The target is a DUF2442 domain-containing protein from Comamonas.

Target sequence: MKVVARKVFPEVRLPAGETDVFDIRRTGASLEIVVKNLVDDTVTLHISFPHYEALLETDEGNHSAYWCSGQFKDGIVYEIAAGGLLSREQAMPGLLTSAAALPDVREWFIATCGCCVTVVSSTQPSYQLHTQR

Starting nanobody (VHH), numbered sequentially along the chain: QVQLVESGGGSVQPGGSLRLSCVVSGYTSSNYAVGWFRQVPGKGLEWVSGIKWDDGRTYYADSVKGRFTISQDNAKNTVYLQMNSLKPEDTAMYYCAASKYSSLSPGAFAYWGKGTQVTVSS

Folding the sequences together gives this model.
Amino acid sequence: MKVVARKVFPEVRLPAGETDVFDIRRTGASLEIVVKNLVDDTVTLHISFPHYEALLETDEGNHSAYWCSGQFKDGIVYEIAAGGLLSREQAMPGLLTSAAALPDVREWFIATCGCCVTVVSSTQPSYQLHTQR
Amino acid sequence: QVQLVESGGGSVQPGGSLRLSCVVSGYTSSNYAVGWFRQVPGKGLEWVSGIKWDDGRTYYADSVKGRFTISQDNAKNTVYLQMNSLKPEDTAMYYCAASKYSSLSPGAFAYWGKGTQVTVSS
């Protein structure tokens, strides 16, 4: 199955090639991913999930199938509608059997330099941009 | 004034081999990646392979895995793409590119060569 991705938060203007994951923070079931701007370190993007089923951090080079698709041009956060982890678990459950069956479960992908983060969740992410002195 | 110069393209029969070279100059940091992309006229760029310069880790598109090998020669500031078992669908203009911050994602590639043509035909 080929990758199908949609850009999320299109108003965010941090280019993927100039960002990195600074921090991944868990508080109980909630999750916050902090993305920093590598050229303006006063700017961070905070992506929050009220709840998550799975969290995977990978070296970005492991996503050659995504890079080949041409759908990851200028965004930071994407919804993976097909061809990702969740689609595989839905087609042939193994690791995420219960999560793959949840209504409204989706796969979210944060693309940065150095690493990428995949979040499986039935909750909608939100974001905040922070500028600090 | 980062420059990338490709060479080694040409015509070959199916099943044949070619080695592409990409000479990188003007880069002042070892924290970068080199990627190979290809394009058939009228179609978008396809990411083919990449290498992280500082540690030599290599990555491949599924369509070329097992047939193509990317490598580096630090002494010559050169990246190679050895292409074996070539197929007609590998026919394309091949570009090397370099990224800032050692990223392999297509959006991260800031510096591009002019390309070298590879033609695989009977």
């Amino acid at each position: 199955m080929k990758v199908v991705a949609r850009k999320v938060f299109p108003e965010v203007r941090l280019p993927a090639g100039e960002t990195d994951v600074f921090d991944i923070r868990r508080t109980g079931a909630s999750l916050e991913i902090v993305v920093k701007n590598l050229v303006d370190d006063t700017v961070t993007l905070h992506i929050s999930f009220p709840h998550y089923e799975a969290l995977l951090e990978t070296d970005e080079g492991n996503h050659s199938a995504y890079w080949c698709s041409g759908q990851f041009k200028d965004g930071i956060v994407y919804e993976i509608a097909a061809g990702g982890l969740l689609s595989r678990e839905q087609a042939m459950p193994g690791l995420l059997t219960s999560a793959a069956a949840l209504p409204d479960v989706r796969e979210w992908f944060i693309a940065t330099c150095g690493c990428c983060v995949t979040v499986v969740s039935s909750t909608q992410p939100s974001y905040q941009l922070h500028t600090q002195r | 004034q980062v420059q990338l110069v490709e060479s080694g393209g040409g015509s070959v029969q199916p099943g044949g081999s070619l080695r592409l070279s990409c000479v990188v100059s003007g880069y002042t940091s070892s924290n970068y990646a080199v990627g190979w992309f290809r394009q058939v006229p009228g179609k978008g760029l396809e990411w083919v392979s990449g290498i992280k310069w500082d540690d030599g880790r290599t990555y491949y598109a599924d369509s070329v895995k097992g047939r193509f090998t990317i490598s580096q020669d630090n002494a010559k500031n050169t990246v190679y793409l050895q292409m074996n078992s070539l197929k007609p669908e590998d026919t394309a203009m091949y570009y090397c590119a370099a990224s800032k911050y050692s990223s392999l994602s297509p959006g991260a590639f800031a510096y591009w060569g002019k390309g070298t043509q590879v033609t695989v035909s009977s």

All structures here, and all verdicts on whether binding rises, falls or holds, are computed rather than measured.

Judged against the starting design, Tyr101Ser/Leu104Arg in the binder's CDR3 confers greatly diminished predicted binding. Originally, Tyr101 lies against target Glu18, Leu38 and Cys113, while Leu104 touches target Glu60 and hydrogen-bonds to it through the backbone. The mutant cannot be placed reliably on the target, so its contacts are unknown. Losing the broad aromatic ring is a plausible cause, but the two replacements cannot be separated here. The starting sequence remains the working design.

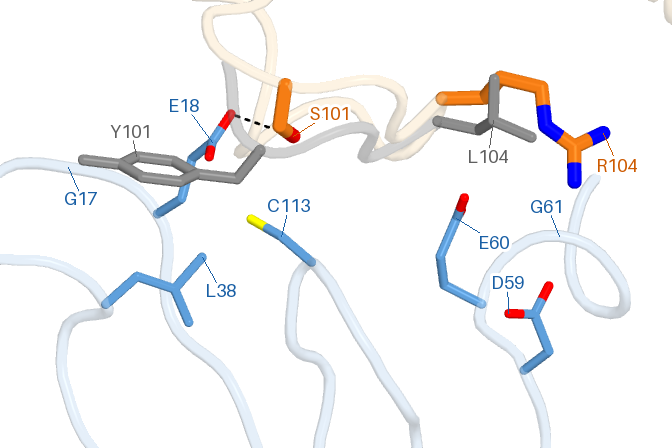
Tyr101Ser/Leu104Arg near target Glu18, Leu38, Glu60 and Cys113, with old side chains in gray, new ones in orange and target residues in blue. In every panel, a dashed line is a polar contact in that particular model; the discussion ignores those that don't recur across predictions.

Tyr59Ser, when placed in CDR2 of the working design, leaves predicted binding about where it was. The tyrosine hydrogen-bonds to target Asp59 and rests on target Gly61, whereas the serine bonds to the Gly61 backbone. Elsewhere, binder Ser103 gains a hydrogen bond to the backbone of target Cys113, and binder Leu104 loses its packing against target Glu60. These exchanges appear to cancel, and the replacement is not kept.

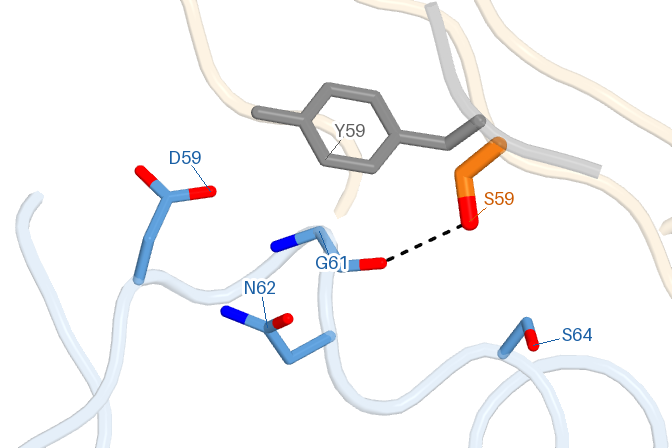
Tyr59Ser beside target Asp59, Gly61, Asn62 and Ser64.

With Gly107Asp in CDR3, affinity for the target is predicted to increase. Glycine only grazes target Phe72 and Lys73, but aspartate sits against target Ala16 and Lys73 and hydrogen-bonds to the backbone of target Asp74. The added contacts seem to outweigh both the nearby negative charge of Asp74 and the loss of packing between binder Leu104 and target Glu60. This mutant becomes the working design.

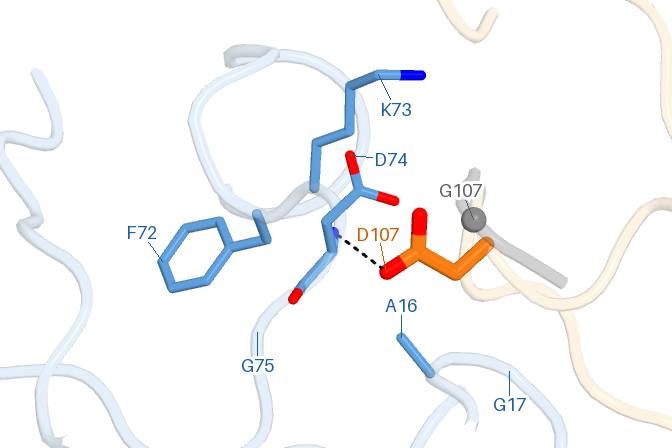
Gly107Asp among target Ala16, Phe72, Lys73 and Asp74.

Compared with the working design, Tyr101Gly confers much weaker modelled binding. Glycine removes the entire CDR3 side chain that covers target Glu18, Leu38 and Cys113, and no dependable bound arrangement emerges. Because this replacement comes alone, the loss belongs to position 101. The ring probably anchors the loop on this patch, and glycine's flexibility may add to the cost. Tyr101 stays.

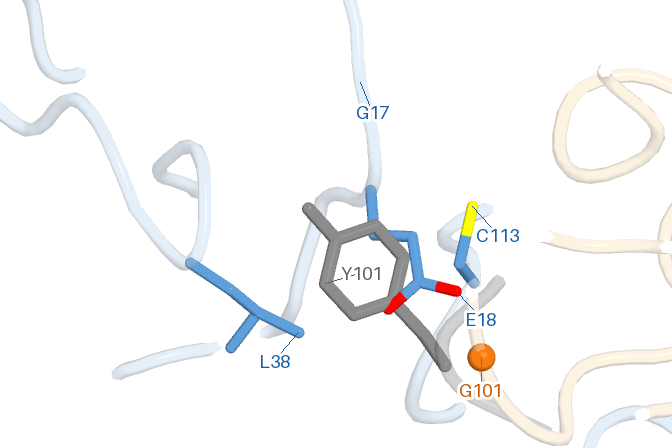
Tyr101Gly with target Gly17, Glu18, Leu38 and Cys113.

Ser105Val/Ala110Asn, introduced into CDR3, shifts predicted binding favorably. Ser105 touches target Trp67 and makes a backbone hydrogen bond to target Glu60; valine gives up that bond and packs against both residues. Binder position 110 has no lasting contact before or after. Binder Ala108 now meets target Gly17, while target Asp59 loses its salt bridge with binder Arg57 and its hydrogen bond with binder Tyr59. A nonpolar side chain beside the tryptophan is a reasonable explanation for the gain, although neither replacement is tested alone. Both are carried forward.

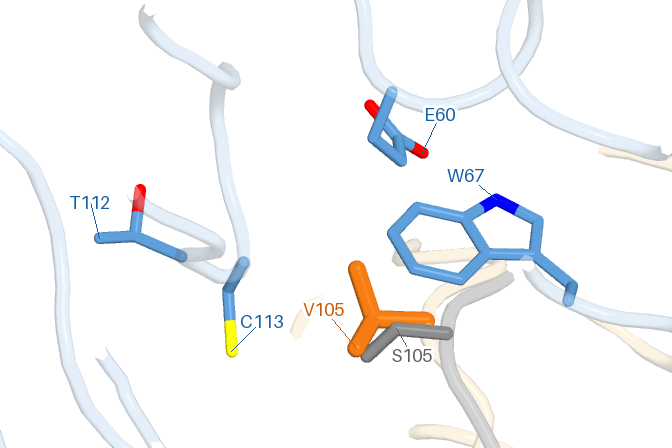
Ser105Val next to target Glu60, Trp67, Thr112 and Cys113.

In the event of Tyr101Ser/Asp107Ser, affinity is expected to fall sharply. In the working design, Tyr101 hydrogen-bonds to target Glu18 as well as packing against Glu18, Leu38 and Cys113, and serine retains only a glancing contact with Cys113. Ser107 still touches target Ala16 but lacks the aspartate's contacts with Lys73 and the Asp74 backbone. Binder Ala108 also leaves target Gly17. Two CDR3 footholds thin out together, and the earlier single replacements suggest that both matter. The mutant is dropped.

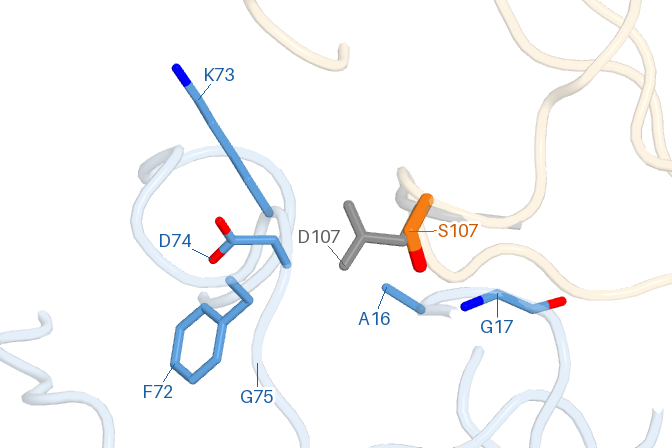
Asp107Ser near target Ala16, Gly17, Lys73 and Asp74.

Set against the working design, Ser102Tyr confers diminished binding in the prediction. Serine and tyrosine alike make only marginal contact with target Glu60 from this CDR3 position, so the contacts do not explain the decline. Ser102 is retained.

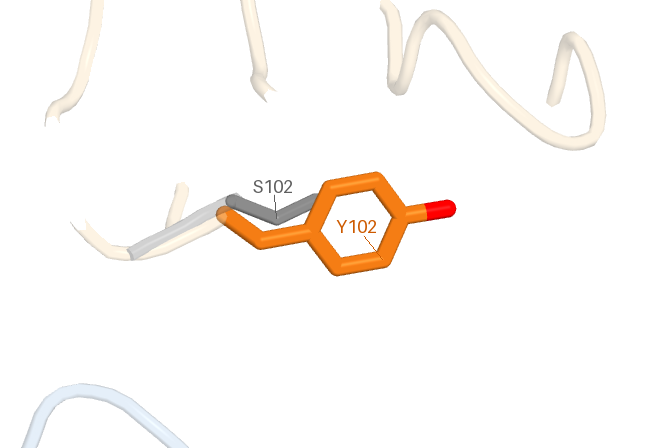
Ser102Tyr, with no target residue close enough to be drawn.

Lys52Tyr/Lys100Met, when placed in the working design, shifts computed binding far in the unfavorable direction. Lys52 in CDR2 forms salt bridges with target Asp59 and Glu60, whereas Lys100 in CDR3 by now scarcely reaches target Glu18. The mutant has no trustworthy placement on the target. Removing the positive charge from the acidic pair looks like the larger loss, though the replacements are not separated. Both lysines stay.

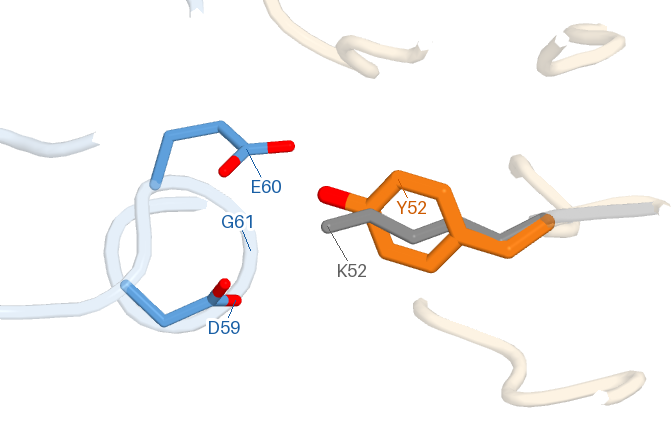
Lys52Tyr, laid onto the earlier design's pose, with target Asp59, Glu60 and Gly61.

With Tyr59Leu in CDR2, modelled affinity decreases. Leucine rests on target Gly61 as the tyrosine does, binder Arg57 recovers its salt bridge with target Asp59, and binder Leu104 again packs against target Glu60. Nothing in these contacts accounts for the drop, and the earlier tolerance of serine argues against a strict need for a ring. The working design keeps Tyr59.

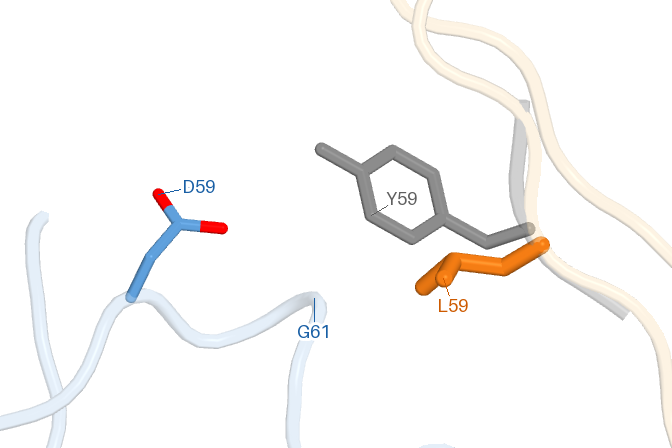
Tyr59Leu beside target Asp59 and Gly61.

Relative to the working design, Ser103Met/Ala108Phe in CDR3 confers greatly reduced predicted binding. Met103 touches target Glu60 and Cys113 but lacks serine's hydrogen bond to the Cys113 backbone. Phe108 extends alanine's contact with target Gly17 to Ala16. The binder shifts on the target: its Arg57 and Tyr59 re-engage target Asp59, but its Trp47 leaves target Trp67, its Ala61 leaves target Cys68, and its Tyr101 loses the hydrogen bond to target Glu18. One or both larger side chains may be prying the binder out of its seat. Neither is kept.

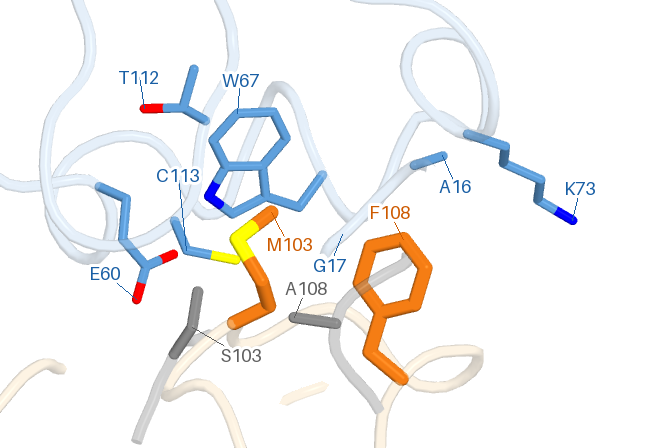
Ser103Met/Ala108Phe with target Ala16, Gly17, Glu60 and Cys113.

Placing Ser102Tyr/Ala108His in the working design lowers computed binding steeply. Tyr102 now goes well beyond serine's faint touch on target Glu60, hydrogen-bonding to target Asp20 and lying against Asp20, Leu38, Cys113 and Gly114. His108 keeps target Gly17, adds Ala16 and bonds to the Lys73 backbone. However, the hydrogen bonds from binder Tyr101 to target Glu18 and from binder Ser103 to target Cys113 disappear, as does the contact of binder Ala61 with target Cys68. The new contacts may be displacing more useful ones. Since Ser102Tyr alone costs less, histidine seems to add to the penalty in this pairing. The mutant is set aside.

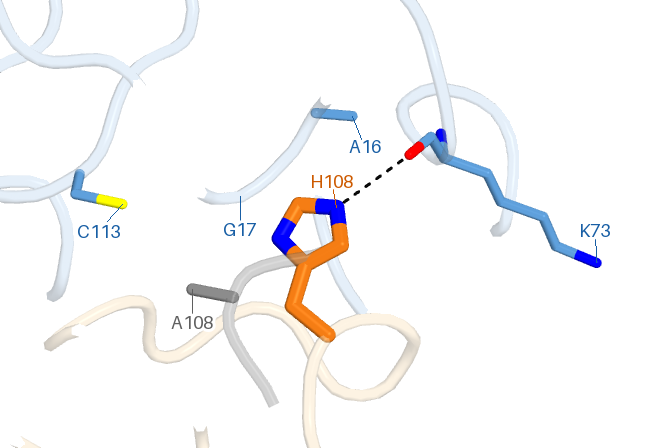
Ala108His near target Ala16, Gly17, Lys73 and Cys113.

In the event of Leu104Gly/Val105Gln, affinity is predicted to drop severely. In the working design, Leu104 makes a backbone hydrogen bond to target Glu60, and Val105 nestles against target Glu60 and Trp67. No convincing complex is obtained for the mutant. Glycine may loosen CDR3, and polar glutamine may suit the tryptophan surface poorly, but either could be responsible. The working design is unchanged.

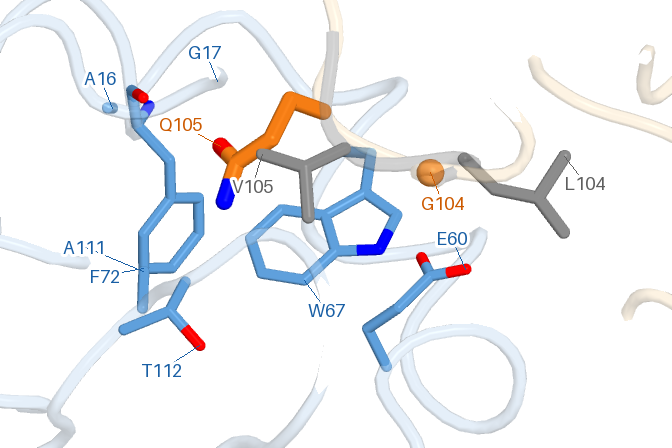
Leu104Gly/Val105Gln with target Glu60, Trp67, Ala111 and Thr112.

Judged against the working design, Leu104Val confers essentially no change in predicted binding. Valine preserves the backbone hydrogen bond to target Glu60 and also packs against that residue, while binder Arg57 regains its salt bridge with target Asp59. A main-chain bond need not depend on which aliphatic side chain is attached, which may explain the tolerance. Leu104 remains.

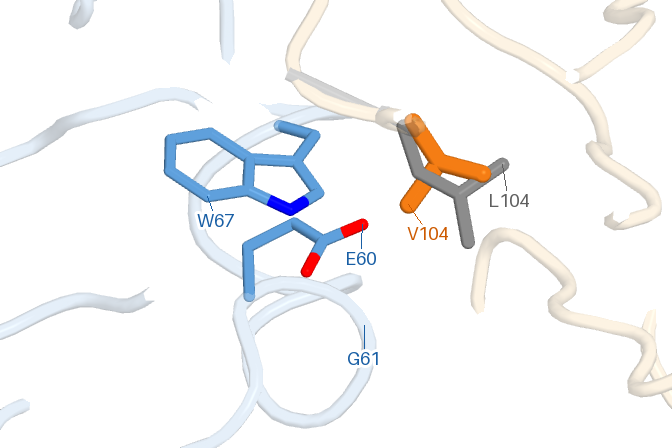
Leu104Val beside target Glu60, Gly61 and Trp67.

Ser103Tyr/Leu104Phe, once in the working design, makes modelled binding much weaker. The original residues hold the middle of CDR3 close to the target, with Ser103 bonded to the backbone of target Cys113 and the Leu104 backbone bonded to target Glu60. The mutant's position is too uncertain for contacts to be read. Two adjacent aromatic rings may be more than this space accepts, and neither is adopted.

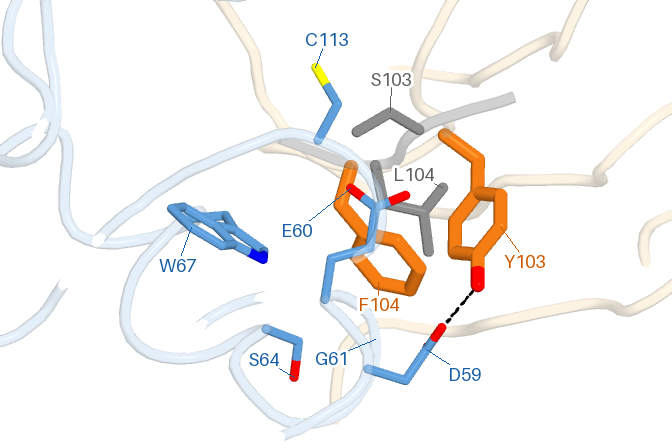
Ser103Tyr/Leu104Phe among target Glu60, Gly61, Trp67 and Cys113.

With Asp55Thr/Val105Met, affinity is expected to rise. Where valine touches target Glu60 and Trp67, the longer, flexible methionine keeps Trp67 and reaches target Ala111, Thr112 and Cys113. Position 55 in CDR2 has no persistent contact in either form. Nearby, binder Arg57 hydrogen-bonds to target Asn62, and binder Tyr59 bonds to target Asp59 and touches Asn62. Binder Ala61 and Ala108 lose their contacts with target Cys68 and Gly17. Broader packing at 105 could explain the gain, but removing a negative charge from a loop facing acidic target residues could also help. Both replacements are kept.

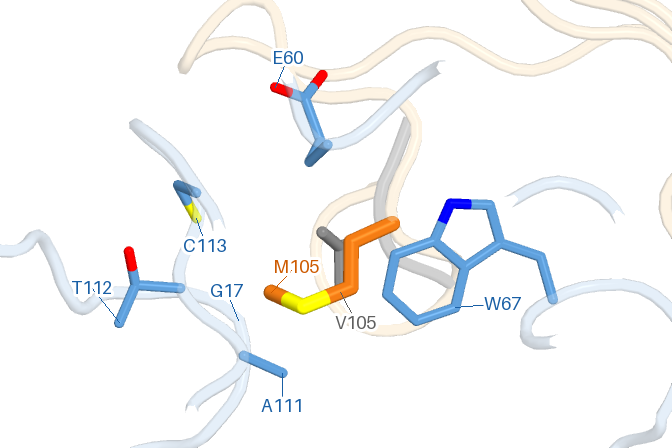
Val105Met with target Glu60, Trp67, Ala111, Thr112 and Cys113.

The best design overall is Asp55Thr/Ser105Met/Gly107Asp/Ala110Asn relative to the start. It is predicted to bind far better than the starting nanobody, and its interface is modelled with confidence.

Final sequence: QVQLVESGGGSVQPGGSLRLSCVVSGYTSSNYAVGWFRQVPGKGLEWVSGIKWDTGRTYYADSVKGRFTISQDNAKNTVYLQMNSLKPEDTAMYYCAASKYSSLMPDAFNYWGKGTQVTVSS

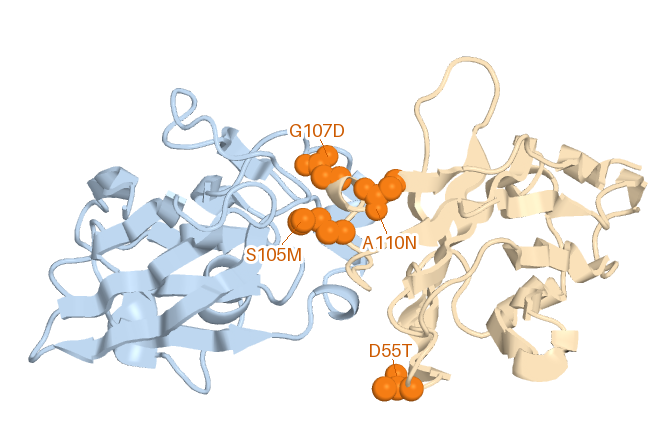
The whole final complex, with the target in pale blue, the binder in pale orange and side chains that differ from the start as orange spheres.

For this target, the predictions favor an interface carried mainly by CDR3. The clearest preferences, each supported by a single replacement, are tyrosine at binder position 101, covering target Glu18, Leu38 and Cys113, and aspartate at 107, reaching target Ala16, Lys73 and the Asp74 backbone. Paired replacements suggest a nonpolar residue at 105, preferably methionine, against target Trp67 and the stretch from Ala111 to Cys113. They also point to a small hydrogen-bonding residue at 103 and to lysine at 52 facing target Asp59 and Glu60. Binder position 104 bonds through its backbone and accepts leucine or valine. Binder Trp47, Tyr60 and Pro106 sit on the target helix bearing Ser64, Trp67 and Cys68, but are never varied.

The predictions disfavor shrinking binder Tyr101, leucine at 59 and tyrosine at 102. They also disfavor the combinations that remove Lys52, put bulky residues at 103 or 108, or pair glycine at 104 with glutamine at 105. The salt bridge from binder Arg57 to target Asp59 appears dispensable. Added contacts earn better predicted binding when they leave the hold of binder Tyr101 and Ser103 around target Cys113 intact, and even then a gain is not assured.